# Fitting an antibody Fv to a bacterial monooxygenase

The surface this antibody covers on its target, a bacterial antibiotic biosynthesis monooxygenase, is largely helical, with strands and loops alongside. It mixes aliphatic and aromatic side chains with polar and charged ones.

Target sequence: MYGLMGRMIAQPGKRDELIAILLEGTDTMPGCLSYVVAKDAKDDNAIWVTEVWDSKDSHAASLKLPAVQSAIARGRPLIAGFDSYTETVPMGGVGLPR

Starting Fv: VH: QVQLQESGPGLVKPSETLSLTCTVSGFSTTDFWKHWVRQAPGKGLEWLGVIDFTGDTKYNTPFTSRLTISVDTSKNQFSLKLSSVTAADTAVYYCAREEAFTLDHWGQGTLVTVSS VL: EIVLTQSPDFQSVTPKEKVTITCRASQSVYHFLHWYQQKPDQSPKLLIKHASILDSGIPSRFSGSGSGTDFTLTINSLEAEDAATYYCQQSQKLPQTFGQGTKLEIK

Folding the sequences together gives this model.
């Protein structure tokens, strides 16, 4: 399994709109095992994104999907930056296949 | 049909202010992030800064005290001013549009020579 | 600041050969790594976005791969028109940065 974990900072007042864009098309990403978008509990501009994929190749292939490319293009103006971004090796958990 | 065109003086004296304008067609300056990049003769590309769709700017660290990027929405233009220039500021200056984290359209570039 | 180091700085190549150019980031840029082509006296042209996606109109002999810190641009069958300087660029973090460039010349 291949994991990604990051904290994204939205432009002021744009967090809800950005979250809506991030959640579009996630139900049709082959090889995606988990994709969680969460508000940071203390920073009104921050979003946590946690991803689990069956492989690194499945994640790379997802970037070529039209829905994903559209989301990146529409989301970009609303993103001020990223202050954490890490690859992980998921070992399992509740909600993952098996 | 997206086009960007740099304009301004090709020769600037040392210690003066370099001033360039990027005229844009095929998109509005209110909609995209807009960048300035330069390239000294025979050298690589150097990112100078950006103005976002809200008018907020970010500048590369060496230029924070000398660089101003601004937008004139009524003329669909954005501009660069670089103060206190030296010969090291001689370069081709490019304006560029950003879409989806990439610089997808560039101007043709304009050479600015700082001559002592 | 994220430093991008390209390899090689220069390569003299024969048409039809496979060419590989690498870009290494000093810290992770995830997939926010892009490739540009610059021919003499021209502005840069976007080739590859987000590590591996060809921009519209780019020939299929170009491909990109990698994520995180290590990236590769490949030209599978070089053509004479591919003589240019190639730059990688990261947009994950400001200031945005470019690699130092890789110049390809045709023998």
């Amino acid at each position: 399994m291949y994991g990604l974990m990051g904290r994204m900072i939205a432009q002021p007042g744009k967090r809800d709109e950005l979250i809506a864009i991030l959640l579009e098309g996630t139900d049709t990403m082959p090889g995606c095992l988990s994709y969680v978008v969460a508000k940071d509990a203390k920073d009104d501009n921050a979003i946590w994104v946690t991803e689990v994929w069956d492989s690194k190749d499945s994640h790379a292939a997802s970037l070529k999907l039209p829905a994903v490319q559209s989301a990146i293009a529409r989301g970009r103006p609303l993103i001020a930056g990223f202050d954490s971004y890490t690859e992980t090796v998921p070992m399992g958990g509740v909600g993952l296949p098996r | 049909q997206v086009q960007l065109q740099e304009s301004g003086p090709g020769l600037v004296k040392p210690s003066e202010t370099l001033s360039l304008t990027c005229t844009v067609s095929g998109f509005s300056t209110t909609d995209f992030w807009k960048h300035w990049v330069r390239q000294a003769p025979g050298k690589g590309l150097e990112w100078l800064g950006v103005i976002d769709f809200t008018g907020d700017t970010k500048y590369n660290t060496p230029f924070t005290s000398r660089l101003t990027i601004s937008v004139d929405t009524s003329k669909n233009q954005f501009s660069l001013k670089l103060s206190s220039v030296t010969a090291a500021d001689t370069a081709v200056y490019y304006c560029a549009r950003e879409e989806a984290f990439t610089l997808d359209h560039w101007g043709q570039g304009t050479l600015v020579t700082v001559s002592s | 600041e994220i430093v991008l180091t390209q390899s090689p700085d220069f390569q003299s190549v024969t048409p039809k050969e496979k060419v590989t150019i690498t870009c290494r980031a000093s810290q992770s840029v995830y997939h926010f790594l892009h490739w540009y082509q610059q021919k003499p006296d021209q502005s840069p042209k976007l080739l590859i976005k987000h590590a591996s996606i060809l921009d519209s109109g780019i020939p299929s002999r170009f491909s990109g791969s990698g994520s995180g810190t290590d990236f590769t641009l490949t030209i599978n069958s070089l053509e004479a028109e591919d003589a240019a300087t190639y730059y990688c660029q990261q947009s994950q973090k400001l200031p945005q940065t470019f690699g130092q460039g890789t110049k390809l010349e045709i023998k």

Binder residues are marked HC (heavy chain) or LC (light chain), and unmarked residues belong to the target. Numbering runs sequentially along each chain. All structures and outcomes here are computed from models of the interface, not measured.

At the start, HC Glu98 forms a salt bridge with target Arg76, which also meets HC Trp33 and HC Phe101. HC Ala100 rests against Ile72 and Ala73, while the light chain reaches across Leu63, Phe82 and Tyr85.

## 1. HC D52S/F53N/A100V and LC H50P

Combining HC D52S/F53N/A100V with LC H50P lowers predicted affinity, so the start remains the running best. In CDR-H2, HC Asp52 normally hydrogen-bonds to Gln11, and HC Phe53 covers Pro77 and Leu78. The candidate shortens both, adds a branched side chain beside Ile72 and Ala73, and puts proline into CDR-L2. Its placement is uncertain, and no single substitution can be blamed.

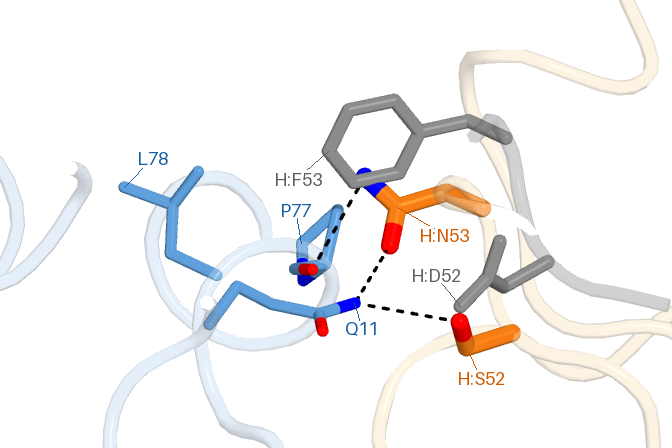
HC D52S/F53N near Gln11, Pro77 and Leu78, with old side chains gray, new ones orange and target residues blue. The close-ups each come from a single predicted structure, whose polar contacts are dashed; only those that persist from model to model count as bonds in the text.

## 2. HC F101Y and LC H50Y

With HC F101Y and LC H50Y, predicted affinity falls sharply. HC Phe101, in CDR-H3, lies against Ile72, Arg76 and Phe82, whereas LC His50 only grazes Ile72. An added hydroxyl or a larger ring may be hard to accommodate there, but the model gives no dependable arrangement to inspect.

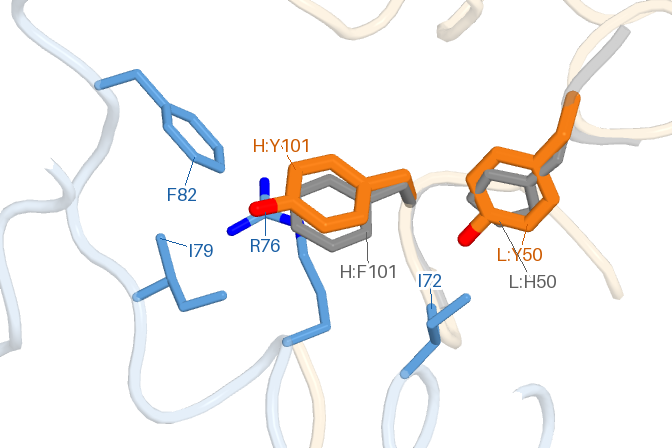
HC F101Y and LC H50Y with target Ile72, Arg76, Ile79 and Phe82.

## 3. HC D52Q

HC D52Q alone raises predicted affinity and becomes the running best. Both the old aspartate and the new glutamine hydrogen-bond to Gln11, so the contact itself does not explain the gain. Glutamine is longer, neutral and able to donate as well as accept, which may make it an easier partner for the target's amide.

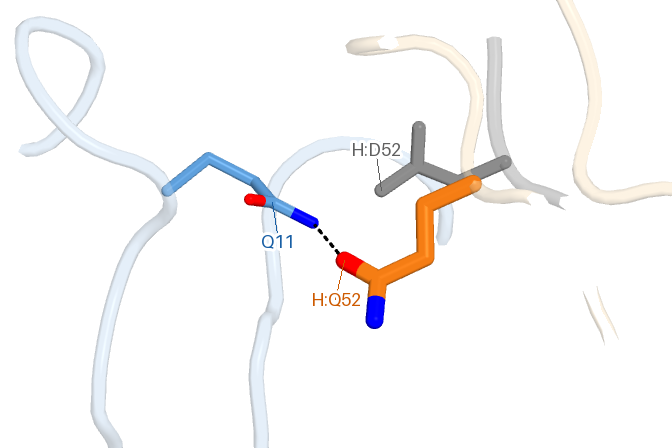
HC D52Q beside target Gln11.

## 4. HC A100L and LC Y30L

The pair HC A100L and LC Y30L brings a large fall in predicted affinity, with no reliable binding geometry. In the running best, HC Ala100 sits against helical Ile72 and Ala73, where leucine may be too bulky. LC Tyr30, in CDR-L1, contacts Tyr85 and hydrogen-bonds to its backbone, a bond a leucine side chain cannot make. This candidate cannot separate the two effects.

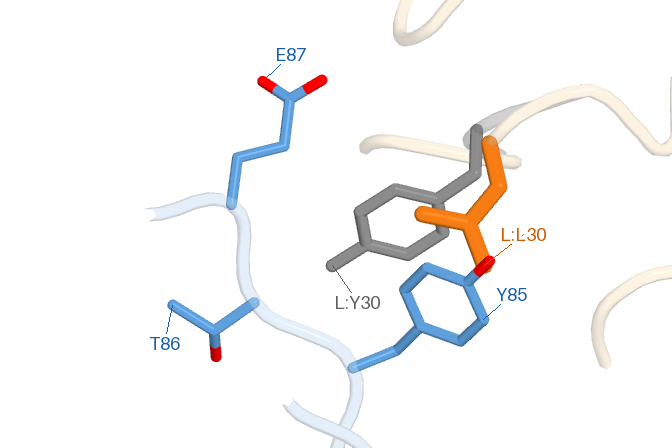
LC Y30L overlaid on the earlier pose, near target Tyr85, Thr86 and Glu87.

## 5. HC D31W/A100I

Predicted affinity drops steeply with HC D31W/A100I. HC Asp31, in CDR-H1, only brushes Pro77, and tryptophan adds considerable bulk at that margin. Isoleucine enlarges HC position 100 against Ile72 and Ala73. Crowding is a plausible cause, though the candidate cannot be placed with confidence.

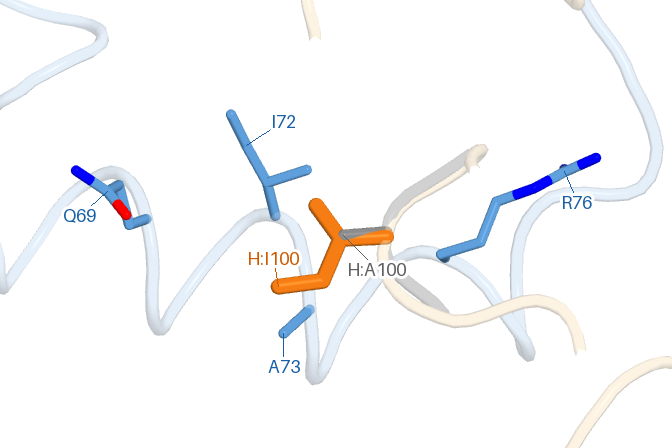
HC A100I overlaid on the earlier pose, with target Gln69, Ile72, Ala73 and Arg76.

## 6. HC D56G/E98Y

HC D56G/E98Y sends predicted affinity far below the running best and leaves the complex poorly defined. HC Asp56 has little contact with Gln11, although glycine could loosen CDR-H2. The likelier cost is at HC position 98, where neutral tyrosine cannot reproduce the glutamate's salt bridge to Arg76.

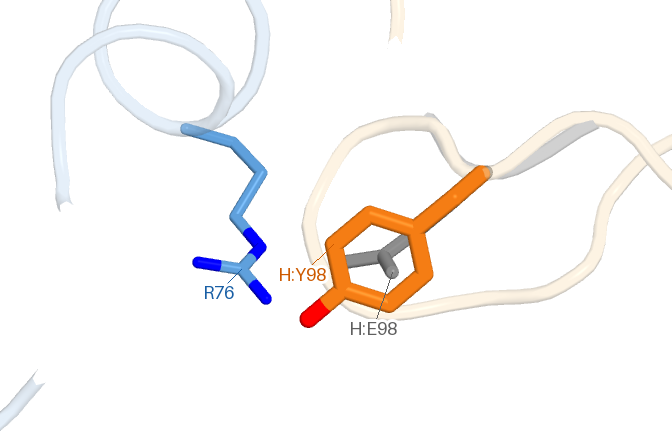
HC E98Y overlaid on the earlier pose, beside target Arg76.

## 7. HC F53Q/F101Y

For HC F53Q/F101Y, predicted affinity falls. HC Gln53 keeps contact with Pro77 and hydrogen-bonds to its backbone, but gives up the phenylalanine's contacts with Gln11, Lys14 and Leu78. HC Tyr101 retains Ile72, Arg76 and Phe82 while losing Ile79. Nearby, HC Trp33 loses its bond to the Pro77 backbone and HC Thr54 leaves Gln11. The new bond apparently does not repay these losses.

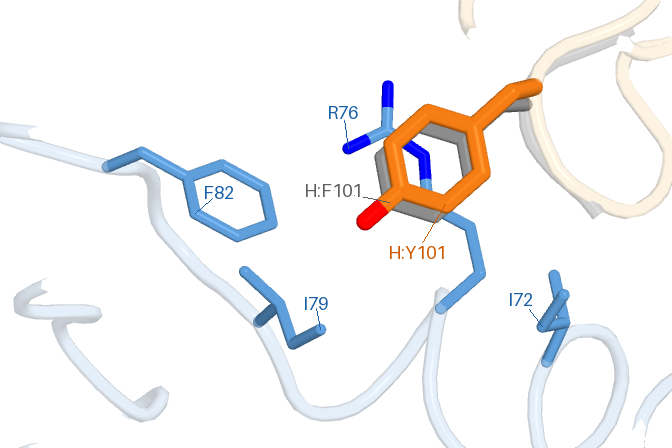
HC F101Y among target Ile72, Arg76, Ile79 and Phe82.

## 8. HC W33V/F101W

A large loss of predicted affinity follows HC W33V/F101W. Both original rings lie against Arg76. Valine lacks the broad face of HC Trp33 and has no side-chain donor for the Pro77 backbone, while tryptophan may overfill the space around HC Phe101. Without a trustworthy model of the complex, both explanations remain inferences.

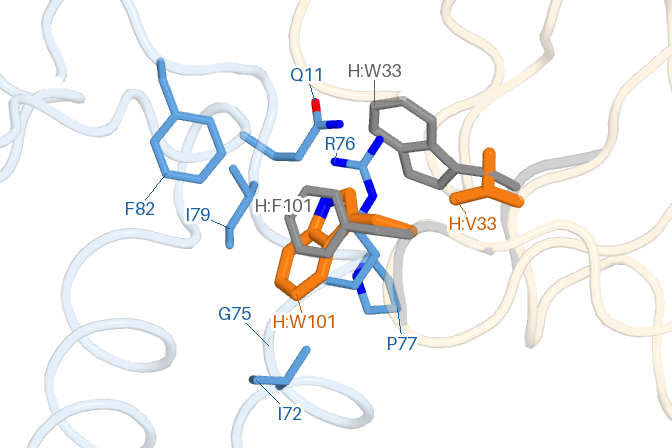
HC W33V/F101W overlaid on the earlier pose, with target residues including Ile72, Arg76, Pro77 and Phe82.

## 9. HC Q52D/E98R/F101H and LC Y30F

Under HC Q52D/E98R/F101H with LC Y30F, predicted affinity falls a long way, and no clear binding mode emerges. Arginine at HC position 98 replaces the acidic partner of Arg76 with a like charge, a likely source of repulsion. The candidate also undoes HC D52Q, makes the ring at HC position 101 more polar and removes the LC Tyr30 hydroxyl, so the cost may be shared.

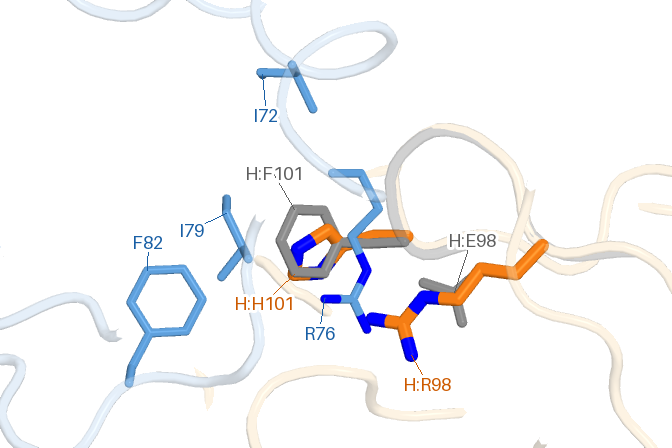
HC E98R/F101H overlaid on the earlier pose, with target Ile72, Arg76, Ile79 and Phe82.

## 10. LC H31W/Q92Y

With LC H31W/Q92Y, predicted affinity rises, and both substitutions carry forward. LC Trp31 keeps the histidine's contact with Leu63 and extends to Ile72. In CDR-L3, where glutamine hardly reaches Phe82, LC Tyr92 lies against both Phe82 and Tyr85. LC His50 also settles onto Ile72. The larger rings probably help by covering more hydrophobic surface, though their separate contributions are unknown.

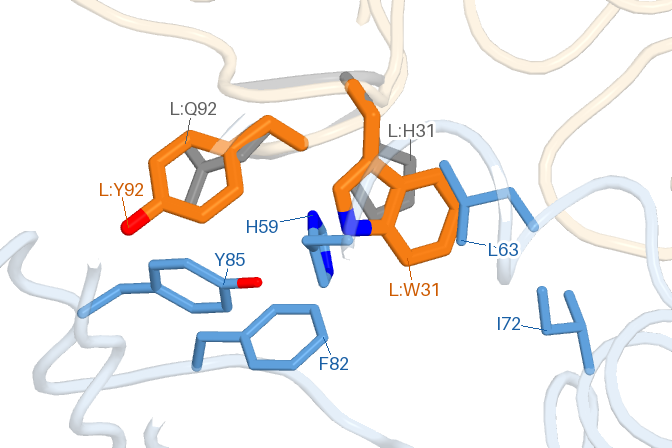
LC H31W/Q92Y with target His59, Leu63, Ile72, Phe82 and Tyr85.

## 11. LC Y92W

LC Y92W by itself cuts predicted affinity severely. Tyrosine fits against Phe82 and Tyr85, whereas the tryptophan candidate finds no convincing position on the target. Aromatic character alone is evidently not enough: the fused ring may be too wide, or the hydroxyl may matter.

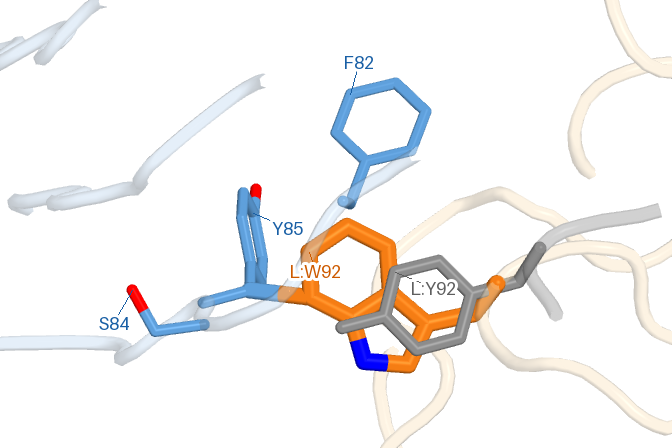
LC Y92W near target Phe82, Ser84 and Tyr85.

## 12. LC Y30L/D55Q

LC Y30L/D55Q lifts predicted affinity and takes over as the running best. LC Leu30 keeps contact with Tyr85 and Glu87 but lacks the bond to the Tyr85 backbone, which LC Tyr92 now supplies. LC Trp31 gains His59, while LC Phe32 loses Tyr85.

LC position 55 has no consistent target contact before or after, so the rearrangement near Tyr85 is the likelier cause. Candidate 4 also contains LC Y30L, and its fall may reflect HC A100L or the absence of LC Tyr92.

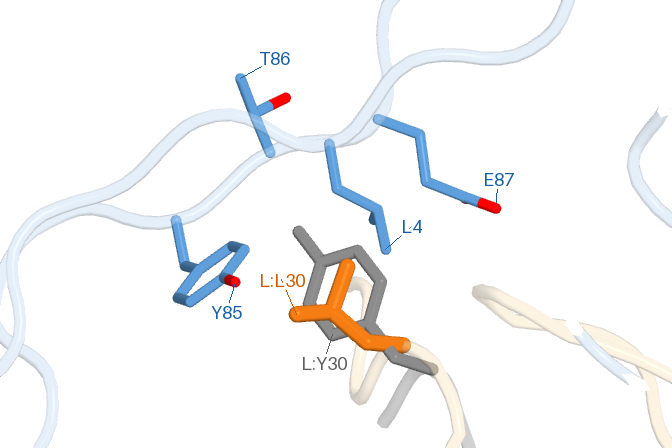
LC Y30L with target Leu4, Tyr85, Thr86 and Glu87.

## 13. LC Q96Y

LC Q96Y leaves predicted affinity essentially unchanged and is not kept. The tyrosine hydrogen-bonds to Arg76, which the CDR-L3 glutamine scarcely reaches, but LC His50 loses its bond to Gln69. The two changes may simply cancel.

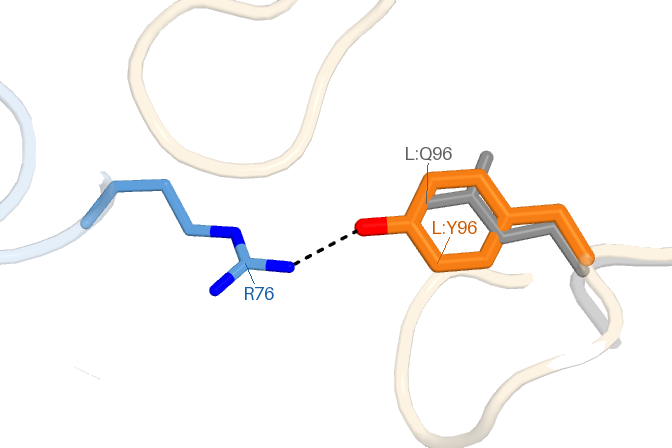
LC Q96Y beside target Arg76.

## 14. HC F53W and LC L30Y

Predicted affinity declines with HC F53W and LC L30Y. HC Trp53 bonds to the Pro77 backbone but loses Leu78, and HC Trp33 no longer rests against Pro77. LC Tyr30 adds Thr86 and regains the Tyr85 backbone bond as LC Tyr92 loses it, while LC Trp31 gains a bond to Tyr85. The contacts do not clearly explain the decline, although neighbors may be competing for the same partners.

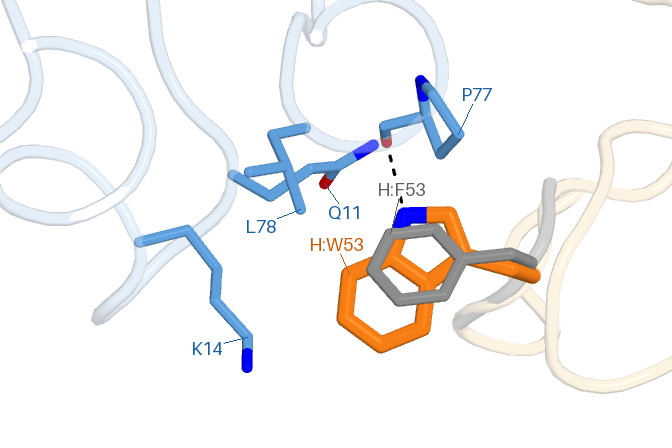
HC F53W with target Gln11, Lys14, Pro77 and Leu78.

## 15. HC F53D and LC L30M/F32L/I53V

HC F53D together with LC L30M/F32L/I53V raises predicted affinity, and all four are kept. LC Met30 holds Tyr85 but not Glu87, LC Leu32 still meets Phe82, and LC Val53 still meets Leu63 and Lys64. HC Asp53 trades the phenylalanine's broad contact for a glancing touch on Pro77. HC Trp33 loses its Pro77 backbone bond, and HC Thr54 loses Gln11. These thinner contacts do not account for the rise, and no one substitution can take the credit.

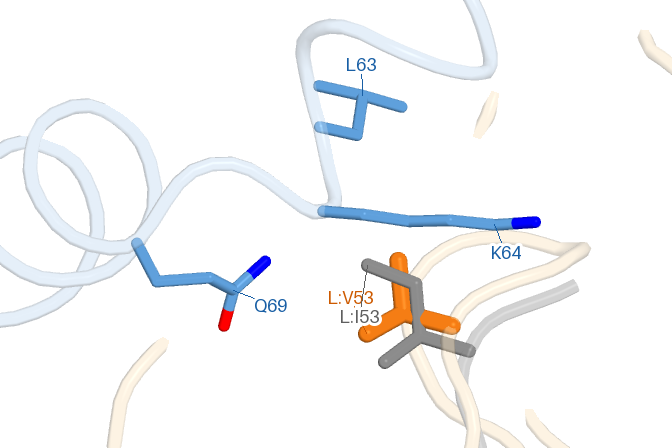
LC I53V near target Leu63, Lys64 and Gln69.

## The resulting design

Candidate 15 is the overall best, with a confidently modelled interface and predicted affinity far above the start. It carries HC D52Q/F53D and LC Y30M/H31W/F32L/I53V/D55Q/Q92Y.

Final Fv: VH: QVQLQESGPGLVKPSETLSLTCTVSGFSTTDFWKHWVRQAPGKGLEWLGVIQDTGDTKYNTPFTSRLTISVDTSKNQFSLKLSSVTAADTAVYYCAREEAFTLDHWGQGTLVTVSS VL: EIVLTQSPDFQSVTPKEKVTITCRASQSVMWLLHWYQQKPDQSPKLLIKHASVLQSGIPSRFSGSGSGTDFTLTINSLEAEDAATYYCQQSYKLPQTFGQGTKLEIK

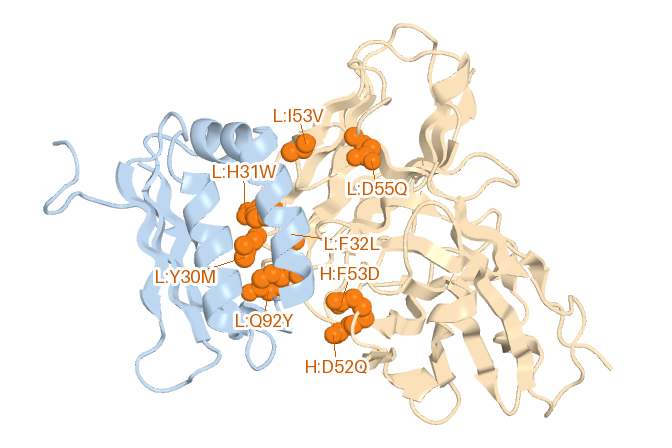
The final complex, with the target pale blue, the binder pale orange and side chains that differ from the start as orange spheres.

## What this target wants

The predictions favor an acidic partner for Arg76 at HC Glu98, flanked by the rings of HC Trp33 and HC Phe101, with small HC Ala100 against the helix. Every candidate altering this group fares worse, although each carries several substitutions. Opposite Gln11, glutamine is preferred to aspartate at HC position 52.

On the light chain, the models favor LC Trp31 across His59, Leu63 and Ile72, together with LC Tyr92 against Phe82. In that setting, nonaromatic hydrophobic side chains suit LC positions 30, 32 and 53, facing Tyr85, Phe82 and Leu63 respectively. Hydrogen bonds complete the modelled interface, from LC Lys49 and LC His50 to Gln69, and from LC Ser67 to Lys56 and Glu87.

The predictions argue against tryptophan at LC position 92 and, less directly, against enlarging HC Ala100, replacing HC Phe101 or removing the charge of HC Glu98. They also give little reason to add a hydrogen bond when it costs a neighbor its own.